# Mutations in a nanobody against a DUF386 domain-containing protein

## Sequences and site

The target is a DUF386 domain-containing protein from a Christensenellaceae bacterium, and the sequence shown may be one domain of it. The binder is a nanobody. Residues are numbered sequentially along each chain as shown, not by an antibody numbering scheme.

Target sequence: MIIDKIERLNCYRSALPGFDKAMFAHDKRGVELVEALQAQGFEVRDKGYDTREDSNRKFEEHFHTVDVMICLEGEEIIHMCPAENLEARESLPDGNDGRKLLGEPQGLPLHLKAGHFVAFFPGEAHMVGGRVQGKKGYVHKLVVKVDLNRNINPGCPCTADCVRHGTCSECVVWHRQPHNSLPFCLREKGKMLIERELKARQG

Starting nanobody sequence: EVQLVESGGGLVQTGDSLRLSCAASGSDFSEYGVAWFRQAPGKQRELVARVDNRGVIGYADFAKVRFTISRDTAKQTVYLQMSSLRPEDTAVYYCAVNGVFDDYWGQGTQVTVSS

Computed backbone of the complex, before any changes:
């Protein structure tokens, strides 16, 4: 879990790949920020709601998605708990990555305020929308869905029609375990294509 | 808990106007922000316009001049008035309610703009 000011987001670039501080320039607000994030290939949810009491609320976790929540207006309490300490419930609807979990809001209460973000990694169950000091308040935040499986390498030299094209982490796993083979870019022909491309850029 | 049904799509010509409707049933619609999204073939879903539960409105750049989002709380309905339509506006249009815990999506309505 990461919580910090939006202007410090670049300090976490190794954990949040594809994020650029230029998308969070002071003049970008609301829909303009959504468009900038979507242009980078991120799924973005734009949420505006009133905070609620904690009773009868469930936790949520994701299995391969980082939730980056960017608070633009207002404030809320978010409860975080390791998912292993909670009782699993239904899968998220519509094929969304993750599940609901049931348990008491134990552990670290987080105070998310305007100008700040929080990132929840897989296995970090979170329950959002809590009132600050019991007071009902308005929250406007963006939720950016960062898929950890989506690191696309645009320089992939593979000529095969493959669902893993450019997804090097998935490609390596697929070649190692079930197929006992090298990824194309690590074979002689793939190395040759990479070398040709590099020489073309220098020329 | 919230069910959404889009309507008002169809085949139109360049320059035409069209009004999309999103009818909600179930829980009180007024507690949620509502947004219109669109998805063209082979592209990702993109925001068109939004209105939050306080009535604050935002538009995507391509929609700022030509489209108007409005909300009728009494009818539990959100509208997207589209004018000066172009072939680039061809897409499935979805309405969505962004709740505190859950997101709800309609099934979509097709808009096709011929040249």
């Amino acid at each position: 879990m990461i919580i910090d000011k939006i202007e410090r987001l670049n300090c976490y670039r190794s954990a949040l790949p594809g994020f650029d501080k230029a998308m969070f320039a002071h003049d970008k607000r609301g829909v303009e920020l959504v468009e900038a994030l979507q242009a980078q290939g991120f799924e973005v949810r734009d949420k505006g709601y009133d905070t609620r009491e904690d009773s009868n609320r469930k936790f949520e976790e994701h299995f391969h998605t980082v939730d980056v929540m960017i608070c633009l207006e207002g404030e809320e309490i978010i409860h975080m708990c390791p998912a292993e300490n909670l009782e699993a419930r239904e899968s998220l609807p519509d094929g969304n990555d993750g599940r609901k979990l049931l348990g008491e809001p134990q552990g670290l209460p987080l105070h998310l305020k305007a100008g700040h973000f929080v990132a929840f990694f897989p296995g970090e169950a979170h329950m959002v929308g809590g009132r600050v000091q019991g007071k009902k308040g308005y929250v406007h935040k963006l939720v950016v869905k960062v898929d950890l499986n989506r690191n696309i390498n645009p320089g992939c030299p593979c000529t095969a029609d493959c669902v893993r094209h450019g997804t090097c982490s998935e490609c390596v796993v697929w070649h190692r375990q079930p197929h006992n083979s090298l990824p194309f870019c690590l074979r002689e022909k793939g190395k040759m294509l990479i070398e040709r491309e590099l020489k073309a850029r220098q020329g | 808990e919230v069910q959404l049904v889009e309507s008002g799509g169809g085949l139109v010509q360049t320059g035409d106007s069209l009004r999309l409707s999103c009818a909600a049933s179930g829980s009180d619609f007024s507690e949620y922000g509502v947004a219109w999204f669109r998805q063209a073939p082979g592209k990702q879903r993109e925001l068109v316009a939004r209105v939050d539960n306080r009535g604050v409105i935002g538009y995507a750049d391509f929609a700022k001049v030509r489209f108007t989002i409005s909300r009728d709380t009494a009818k539990q309905t959100v509208y997207l008035q589209m004018s000066s339509l172009r072939p680039e506006d061809t897409a499935v249009y979805y309405c969505a309610v962004n709740g505190v815990f859950d997101d709800y999506w309609g099934q979509g309505t097709q808009v096709t703009v011929s040249s």

All structures and binding outcomes here are computed from predicted complexes; none has been measured in a laboratory.

The site on the target combines a helix carrying V31, V34, E35 and Q38, a strand running from E43 to D50, a second strand with K58, F59 and E60, and loops that include R52 and L92 to N96. K100, Y138 and H140 complete it. Acidic and basic side chains sit close together, with small nonpolar patches between them.

In the starting design, E31 in CDR1 pairs with the target's R52. In CDR2, R50 forms a salt bridge with D46, D52 hydrogen-bonds to Y138, and R54 pairs with E73. In CDR3, D102 pairs with K100 and D103 with R45 and K47, while V100 and F101 supply nonpolar contact. Framework residue L47 rests against V31 and V34. Each mutant below is compared with the running best, which at first is this design.

## N to D at position 53

N53 is in CDR2, at the margin of contact with the target's G48, Y49, D50 and Y138. Under N to D at position 53, binding to the target is predicted to be worse, and the starting design remains the running best. The model settles on no reliable pose for the mutant, so its contacts are unknown. A likely reason is charge: D brings a negative side chain near the target's own D50.

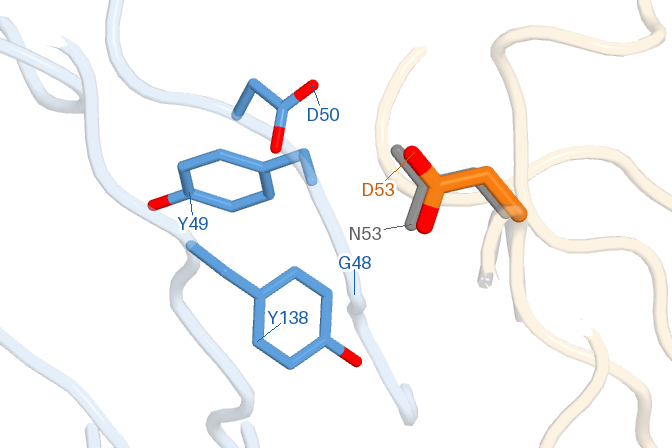
Close-up of N to D at position 53, laid onto the earlier design's pose, with the old side chain in gray, the new one in orange and target residues G48, Y49, D50 and Y138 in blue. Here and below, any dashes link polar atoms that lie close in one sampled model; the text follows the consensus of the predictions, so the two can differ.

## D to N at position 52 with R to I at position 54

Both positions are in CDR2. D52 hydrogen-bonds to the target's Y138 and packs against it; R54 pairs with E73 and also lies on Y138. Consider D to N at position 52 together with R to I at position 54. Relative to the running best, the predicted affinity of this binder for the target is lowered, and the running best is unchanged. No dependable pose emerges. Neutral I cannot pair with E73, which may contribute, but the two mutations are not separated here.

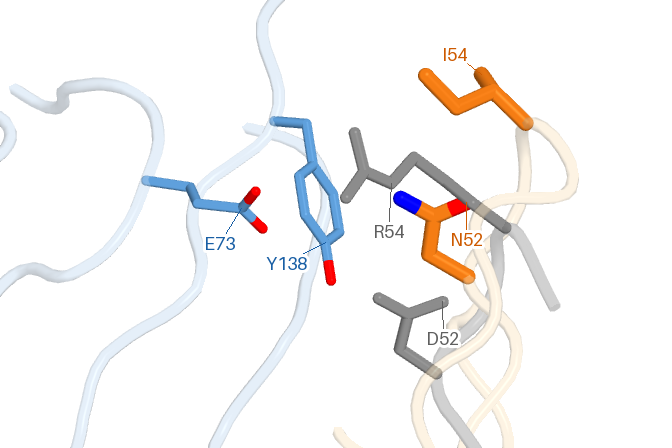
Close-up of D to N at position 52 and R to I at position 54, with target residues E73 and Y138.

## R to N at position 54 with G to S at position 58

R54 again starts from its salt bridge with E73 and its contact with Y138. G58, also in CDR2, makes only slight contact with the target's V31. The binder bearing N54 and S58 is predicted to stick to the target worse than the running best, so neither mutation is carried forward. The mutant's placement is uncertain. N is polar but uncharged, so the pairing with E73 is probably lost; the share owed to S58 is unknown.

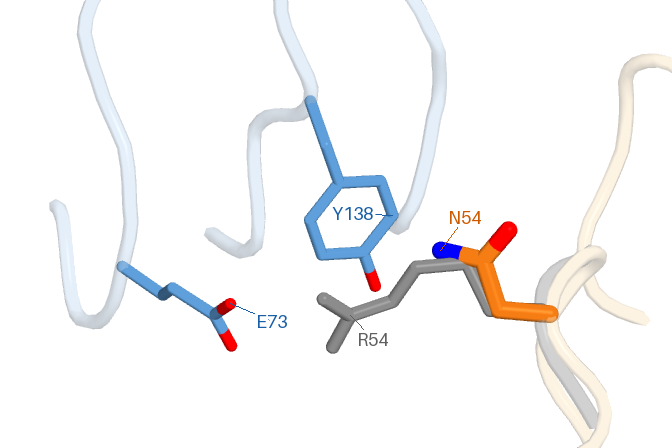
Close-up of R to N at position 54, laid onto the earlier design's pose, with target residues E73 and Y138.

## E to P at position 31 with R to S at position 54

E31, in CDR1, forms a salt bridge with the target's R52, while R54 pairs with E73 and packs on Y138. Per the model, E to P at position 31 with R to S at position 54 probably impairs recognition of the target, and the starting design stays the running best. The new contacts cannot be read with confidence. Each mutation removes a charge that had an opposite partner on the target, a plausible reason for the loss, though either could dominate.

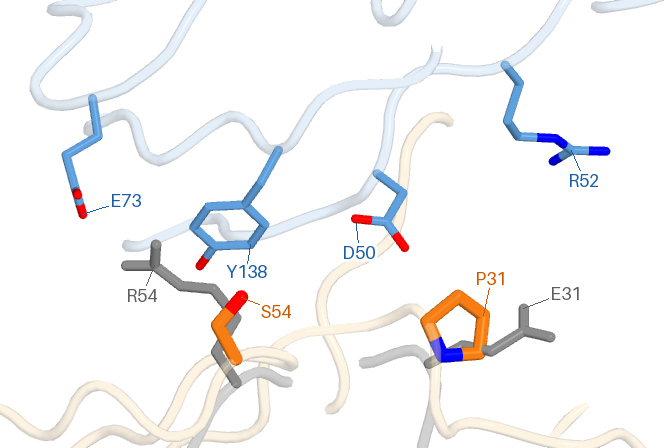
Close-up of E to P at position 31 and R to S at position 54, with target residues D50, R52, E73 and Y138.

## D to Q at position 103

D103, in CDR3, forms salt bridges with the target's R45 and K47. Under D to Q at position 103, binding to the target is predicted to be worse, and D103 is kept. The model offers no trustworthy pose for the mutant. Q is polar but neutral, so it probably cannot replace the attraction between D and two basic residues.

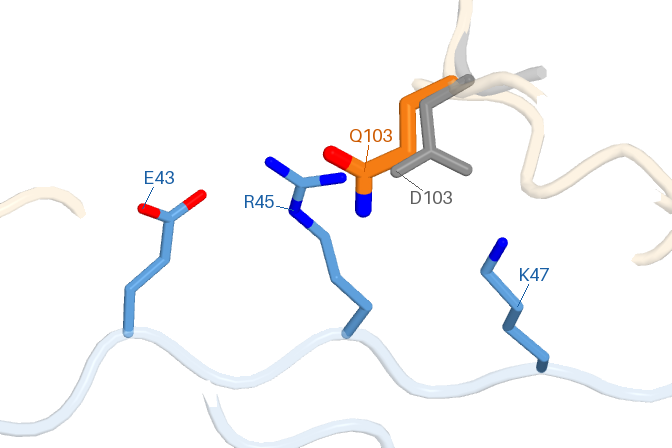
Close-up of D to Q at position 103, laid onto the earlier design's pose, with target residues E43, R45 and K47.

## R to G at position 50

R50, in CDR2, forms a salt bridge with the target's D46 and packs on D46 and H140. Consider R to G at position 50. Relative to the running best, the predicted affinity of this binder for the target is lowered, and R50 stays. The mutant has no clear binding pose. G has no side chain to reach D46, so the charge pairing is presumably gone.

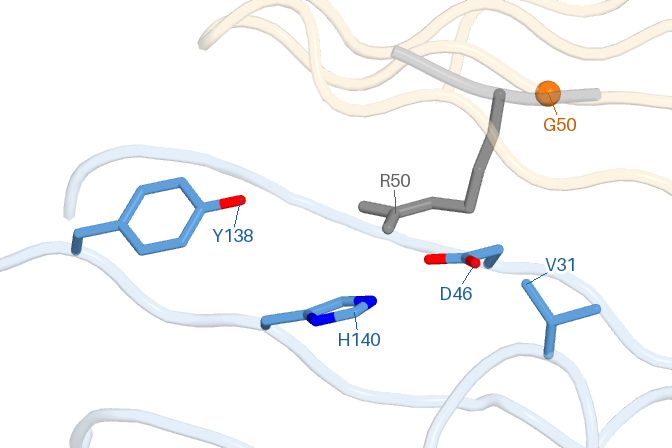
Close-up of R to G at position 50, with target residues V31, D46, Y138 and H140.

## G to T at position 33

G33, in CDR1, makes only marginal contact with the target's G48. The binder bearing T33 is predicted to stick to the target better than the running best, and it becomes the new running best. The side chain of T33 now hydrogen-bonds to the backbone of G48. R50 loses its packing on H140 but keeps its salt bridge with D46. The likely reason for the gain is the hydroxyl of T, a polar group that G lacks.

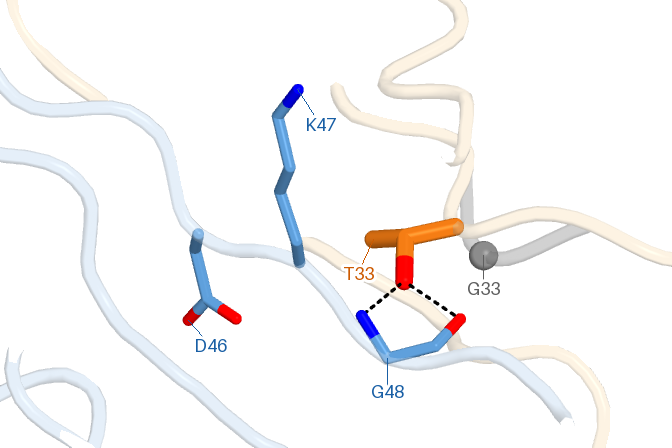
Close-up of G to T at position 33, with target residues D46, K47 and G48.

## E to V at position 31 with G to E at position 99

On the T33 background, E31 still pairs with the target's R52, and the backbone of G99, in CDR3, hydrogen-bonds to K47. Per the model, E to V at position 31 with G to E at position 99 probably impairs recognition of the target severely, and the running best is unchanged. No pose can be relied on. V cannot form a salt bridge with R52, but this pair does not show how much of the loss belongs to E99.

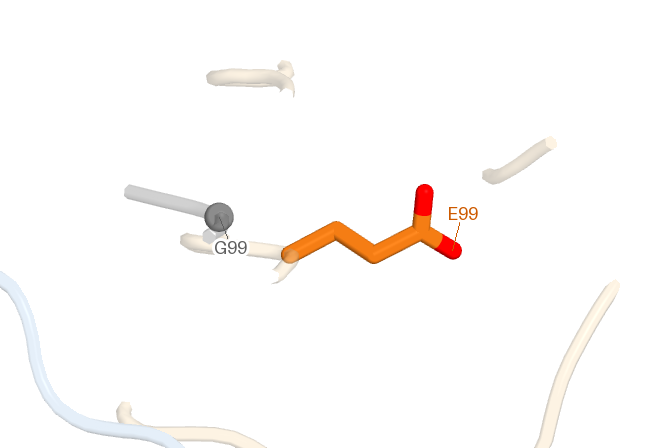
Close-up of G to E at position 99, where no target residue is close enough to be drawn.

## R to N at position 50

R50 still forms its salt bridge with the target's D46. Under R to N at position 50, binding to the target is predicted to be far worse, and R50 is retained. The mutant's contacts remain unresolved. Like G, N carries no positive charge to pair with D46; its polarity alone does not appear to be enough.

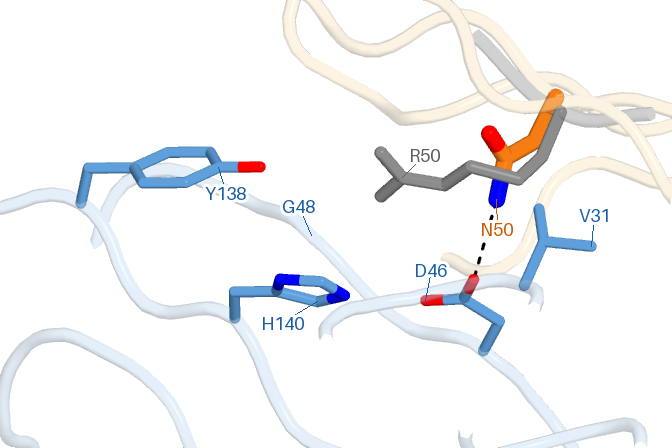
Close-up of R to N at position 50, with target residues V31, D46, G48, Y138 and H140.

## F to Y at position 101

F101, in CDR3, packs on the target's R52. Consider F to Y at position 101. Relative to the running best, the predicted affinity of this binder for the target is neither raised nor lowered to any clear degree, and F101 stays in the running best. Y101 still packs on R52, and its backbone gains a hydrogen bond to K100. The two aromatic rings are similar, which probably explains the near tie; no contact is seen for the added hydroxyl.

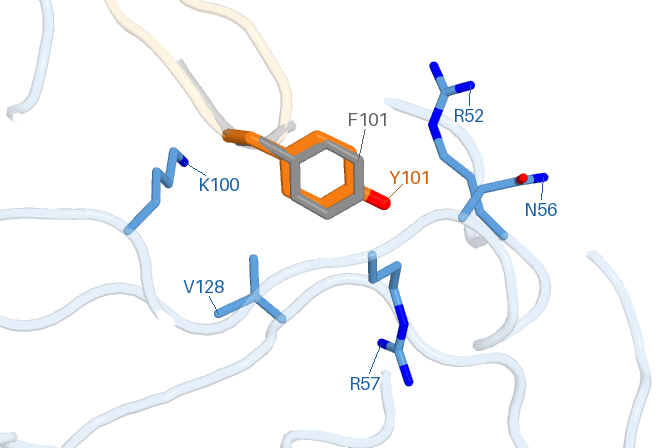
Close-up of F to Y at position 101, with target residues R52, N56, R57, K100 and V128.

## E to L at position 31 with D to N at position 103

E31 pairs with the target's R52, and D103 pairs with R45 and K47 while packing on R45. The binder bearing L31 and N103 is predicted to stick to the target far worse than the running best, which stays as it was. The model cannot place this mutant convincingly. Both replacements are neutral and face basic residues, so lost charge pairing is the likely cause, with the balance between them unknown.

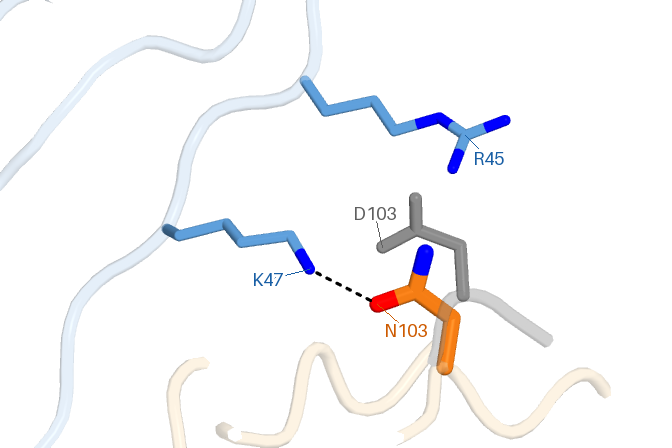
Close-up of D to N at position 103, with target residues R45 and K47.

## T to I at position 33 with D to S at position 103

T33 hydrogen-bonds to the backbone of the target's G48, and D103 pairs with R45 and K47. Per the model, T to I at position 33 with D to S at position 103 probably impairs recognition of the target severely, so T33 and D103 both remain. The new pose is unreliable. I lacks a hydroxyl and S lacks a negative charge; either loss could matter.

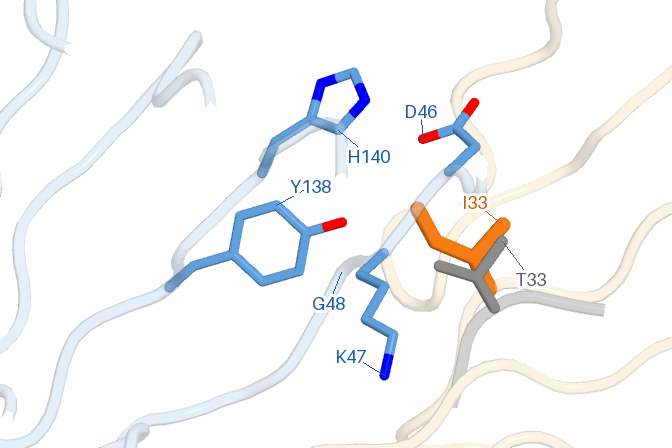
Close-up of T to I at position 33, with target residues D46, K47, G48, Y138 and H140.

## R to Y at position 54

R54 pairs with the target's E73 and packs on Y138. Under R to Y at position 54, binding to the target is predicted to be far worse, and R54 stays. No firm pose is available. Y could in principle stack on Y138, but it cannot supply the positive charge, which is probably what is missed.

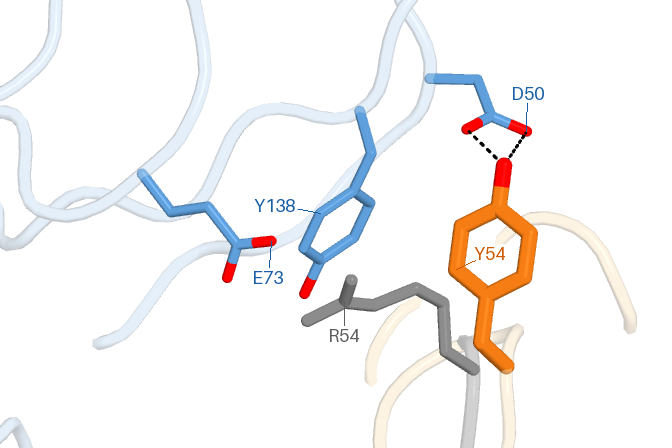
Close-up of R to Y at position 54, with target residues D50, E73 and Y138.

## R to F at position 50

R50 packs on and pairs with the target's D46. Consider R to F at position 50. Relative to the running best, the predicted affinity of this binder for the target is greatly lowered, and the running best is unchanged. The mutant's pose is again unsettled. F is large, but it is nonpolar and uncharged, so bulk probably does not compensate for losing the salt bridge.

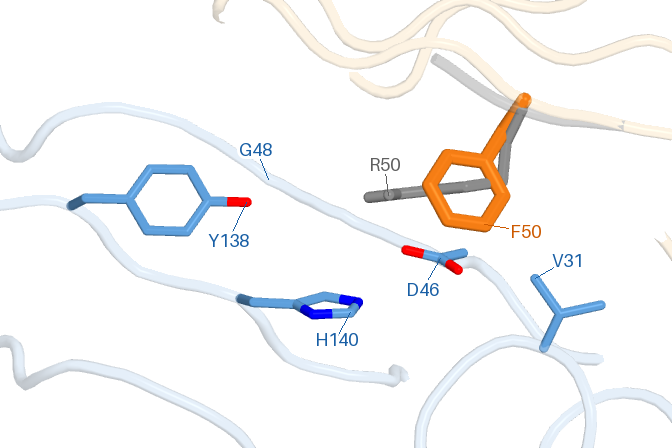
Close-up of R to F at position 50, laid onto the earlier design's pose, with target residues V31, D46, G48, Y138 and H140.

## D to F at position 52

D52 hydrogen-bonds to the target's Y138 and packs on G48 and Y138. The binder bearing F52 is predicted to stick to the target far better than the running best, and it becomes the new running best. F52 packs on D46, K47, G48 and H140. Nearby, N53 gains a hydrogen bond to Y138, R54 exchanges its partner E73 for D50, and the backbone of D103 gains a hydrogen bond to N96. The broad aromatic side chain probably covers more of the strand than D did.

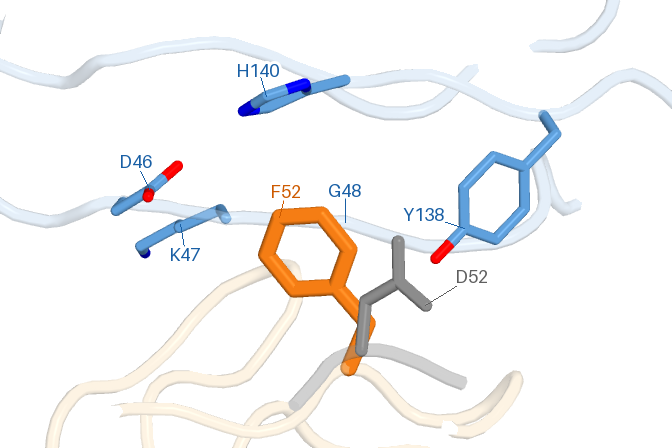
Close-up of D to F at position 52, with target residues D46, K47, G48, Y138 and H140.

## N to Y at position 98 with D to Y at position 102

Both positions are in CDR3. N98 packs on the target's K47; D102 pairs with K100 but lies near the like-charged E60. Per the model, N to Y at position 98 with D to Y at position 102 probably enhances recognition of the target, and the pair is carried forward. Y98 packs on R45, D46 and K47. Y102 packs on K58, E60, L92, P93 and K100, and its side chain hydrogen-bonds to the backbone of F59. F101 shifts from R52 to K58 and M127, while G99 loses its backbone hydrogen bond to K47. Wider aromatic contact is a likely reason, but the gain cannot be divided between the two mutations.

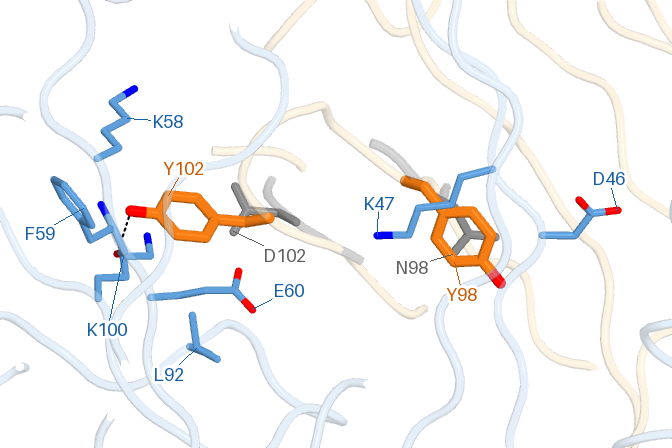
Close-up of N to Y at position 98 and D to Y at position 102, with target residues D46, K47, K58, F59, E60, L92 and K100.

## G to I at position 58 with Y to L at position 104

G58 sits at the edge of contact with the target's V31, and Y104, in CDR3, packs on P93. Under G to I at position 58 with Y to L at position 104, binding to the target is predicted to be far worse, and neither mutation is kept. With no credible pose, the contacts do not explain the size of the drop. L lacks the aromatic ring that Y places on P93, which may be part of it.

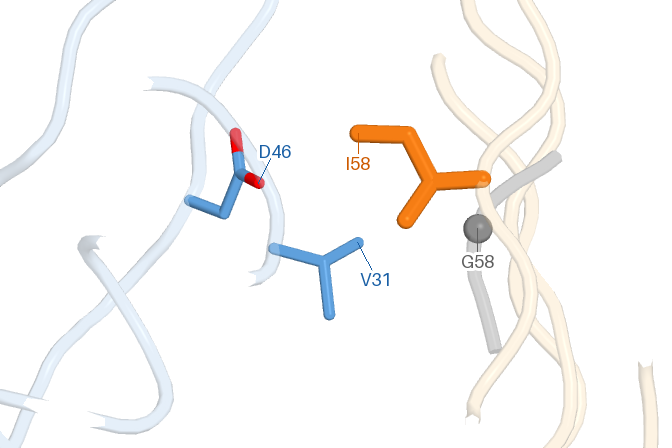
Close-up of G to I at position 58, with target residues V31 and D46.

## The best design

The overall best is the starting nanobody with T33, F52, Y98 and Y102. It is predicted to bind far better than the starting design, and its modelled interface is confident.

Final nanobody sequence: EVQLVESGGGLVQTGDSLRLSCAASGSDFSEYTVAWFRQAPGKQRELVARVFNRGVIGYADFAKVRFTISRDTAKQTVYLQMSSLRPEDTAVYYCAVYGVFYDYWGQGTQVTVSS

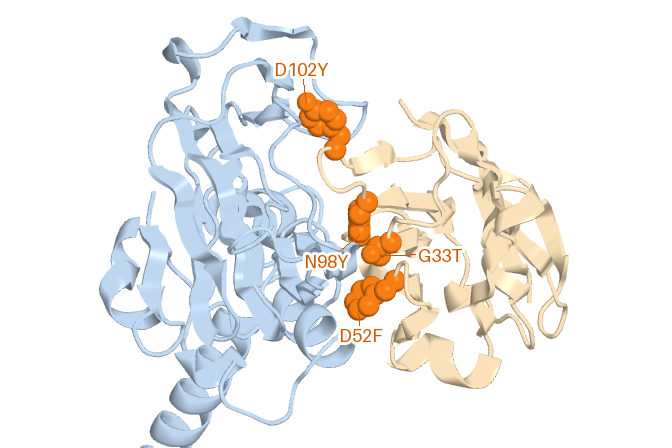
The whole final complex, with the target in pale blue, the binder in pale orange and the side chains that differ from the start as orange spheres.

## What this target wants from a binder

The predictions favor charges placed opposite the target's own. Position 50 calls for R facing D46: G, N and F all fare worse there, each as a single mutation. Position 54 also favors R, which pairs with D50 in the final model; Y alone is far worse, and I, N and S lose in combinations. D103 suits R45 and K47, since neutral Q alone is worse, with N and S losing alongside other mutations. E31 probably matters for R52, but P, V and L were never tried there alone.

Between these charges, the predictions favor aromatic surface. F52 on the D46 to G48 strand and H140 has the clearest support. Y98 and Y102 help as a pair, with Y102 reaching K58, E60 and the loop at L92 and P93. Position 101 accepts F or Y about equally. At position 33, T offers a small hydrogen-bonding side chain to the backbone of G48.

The predictions advise against neutralizing R50, R54 or D103, and against adding a negative charge at position 53, beside D50. Changes at G58, G99 and Y104 also call for caution, though their separate effects remain unknown.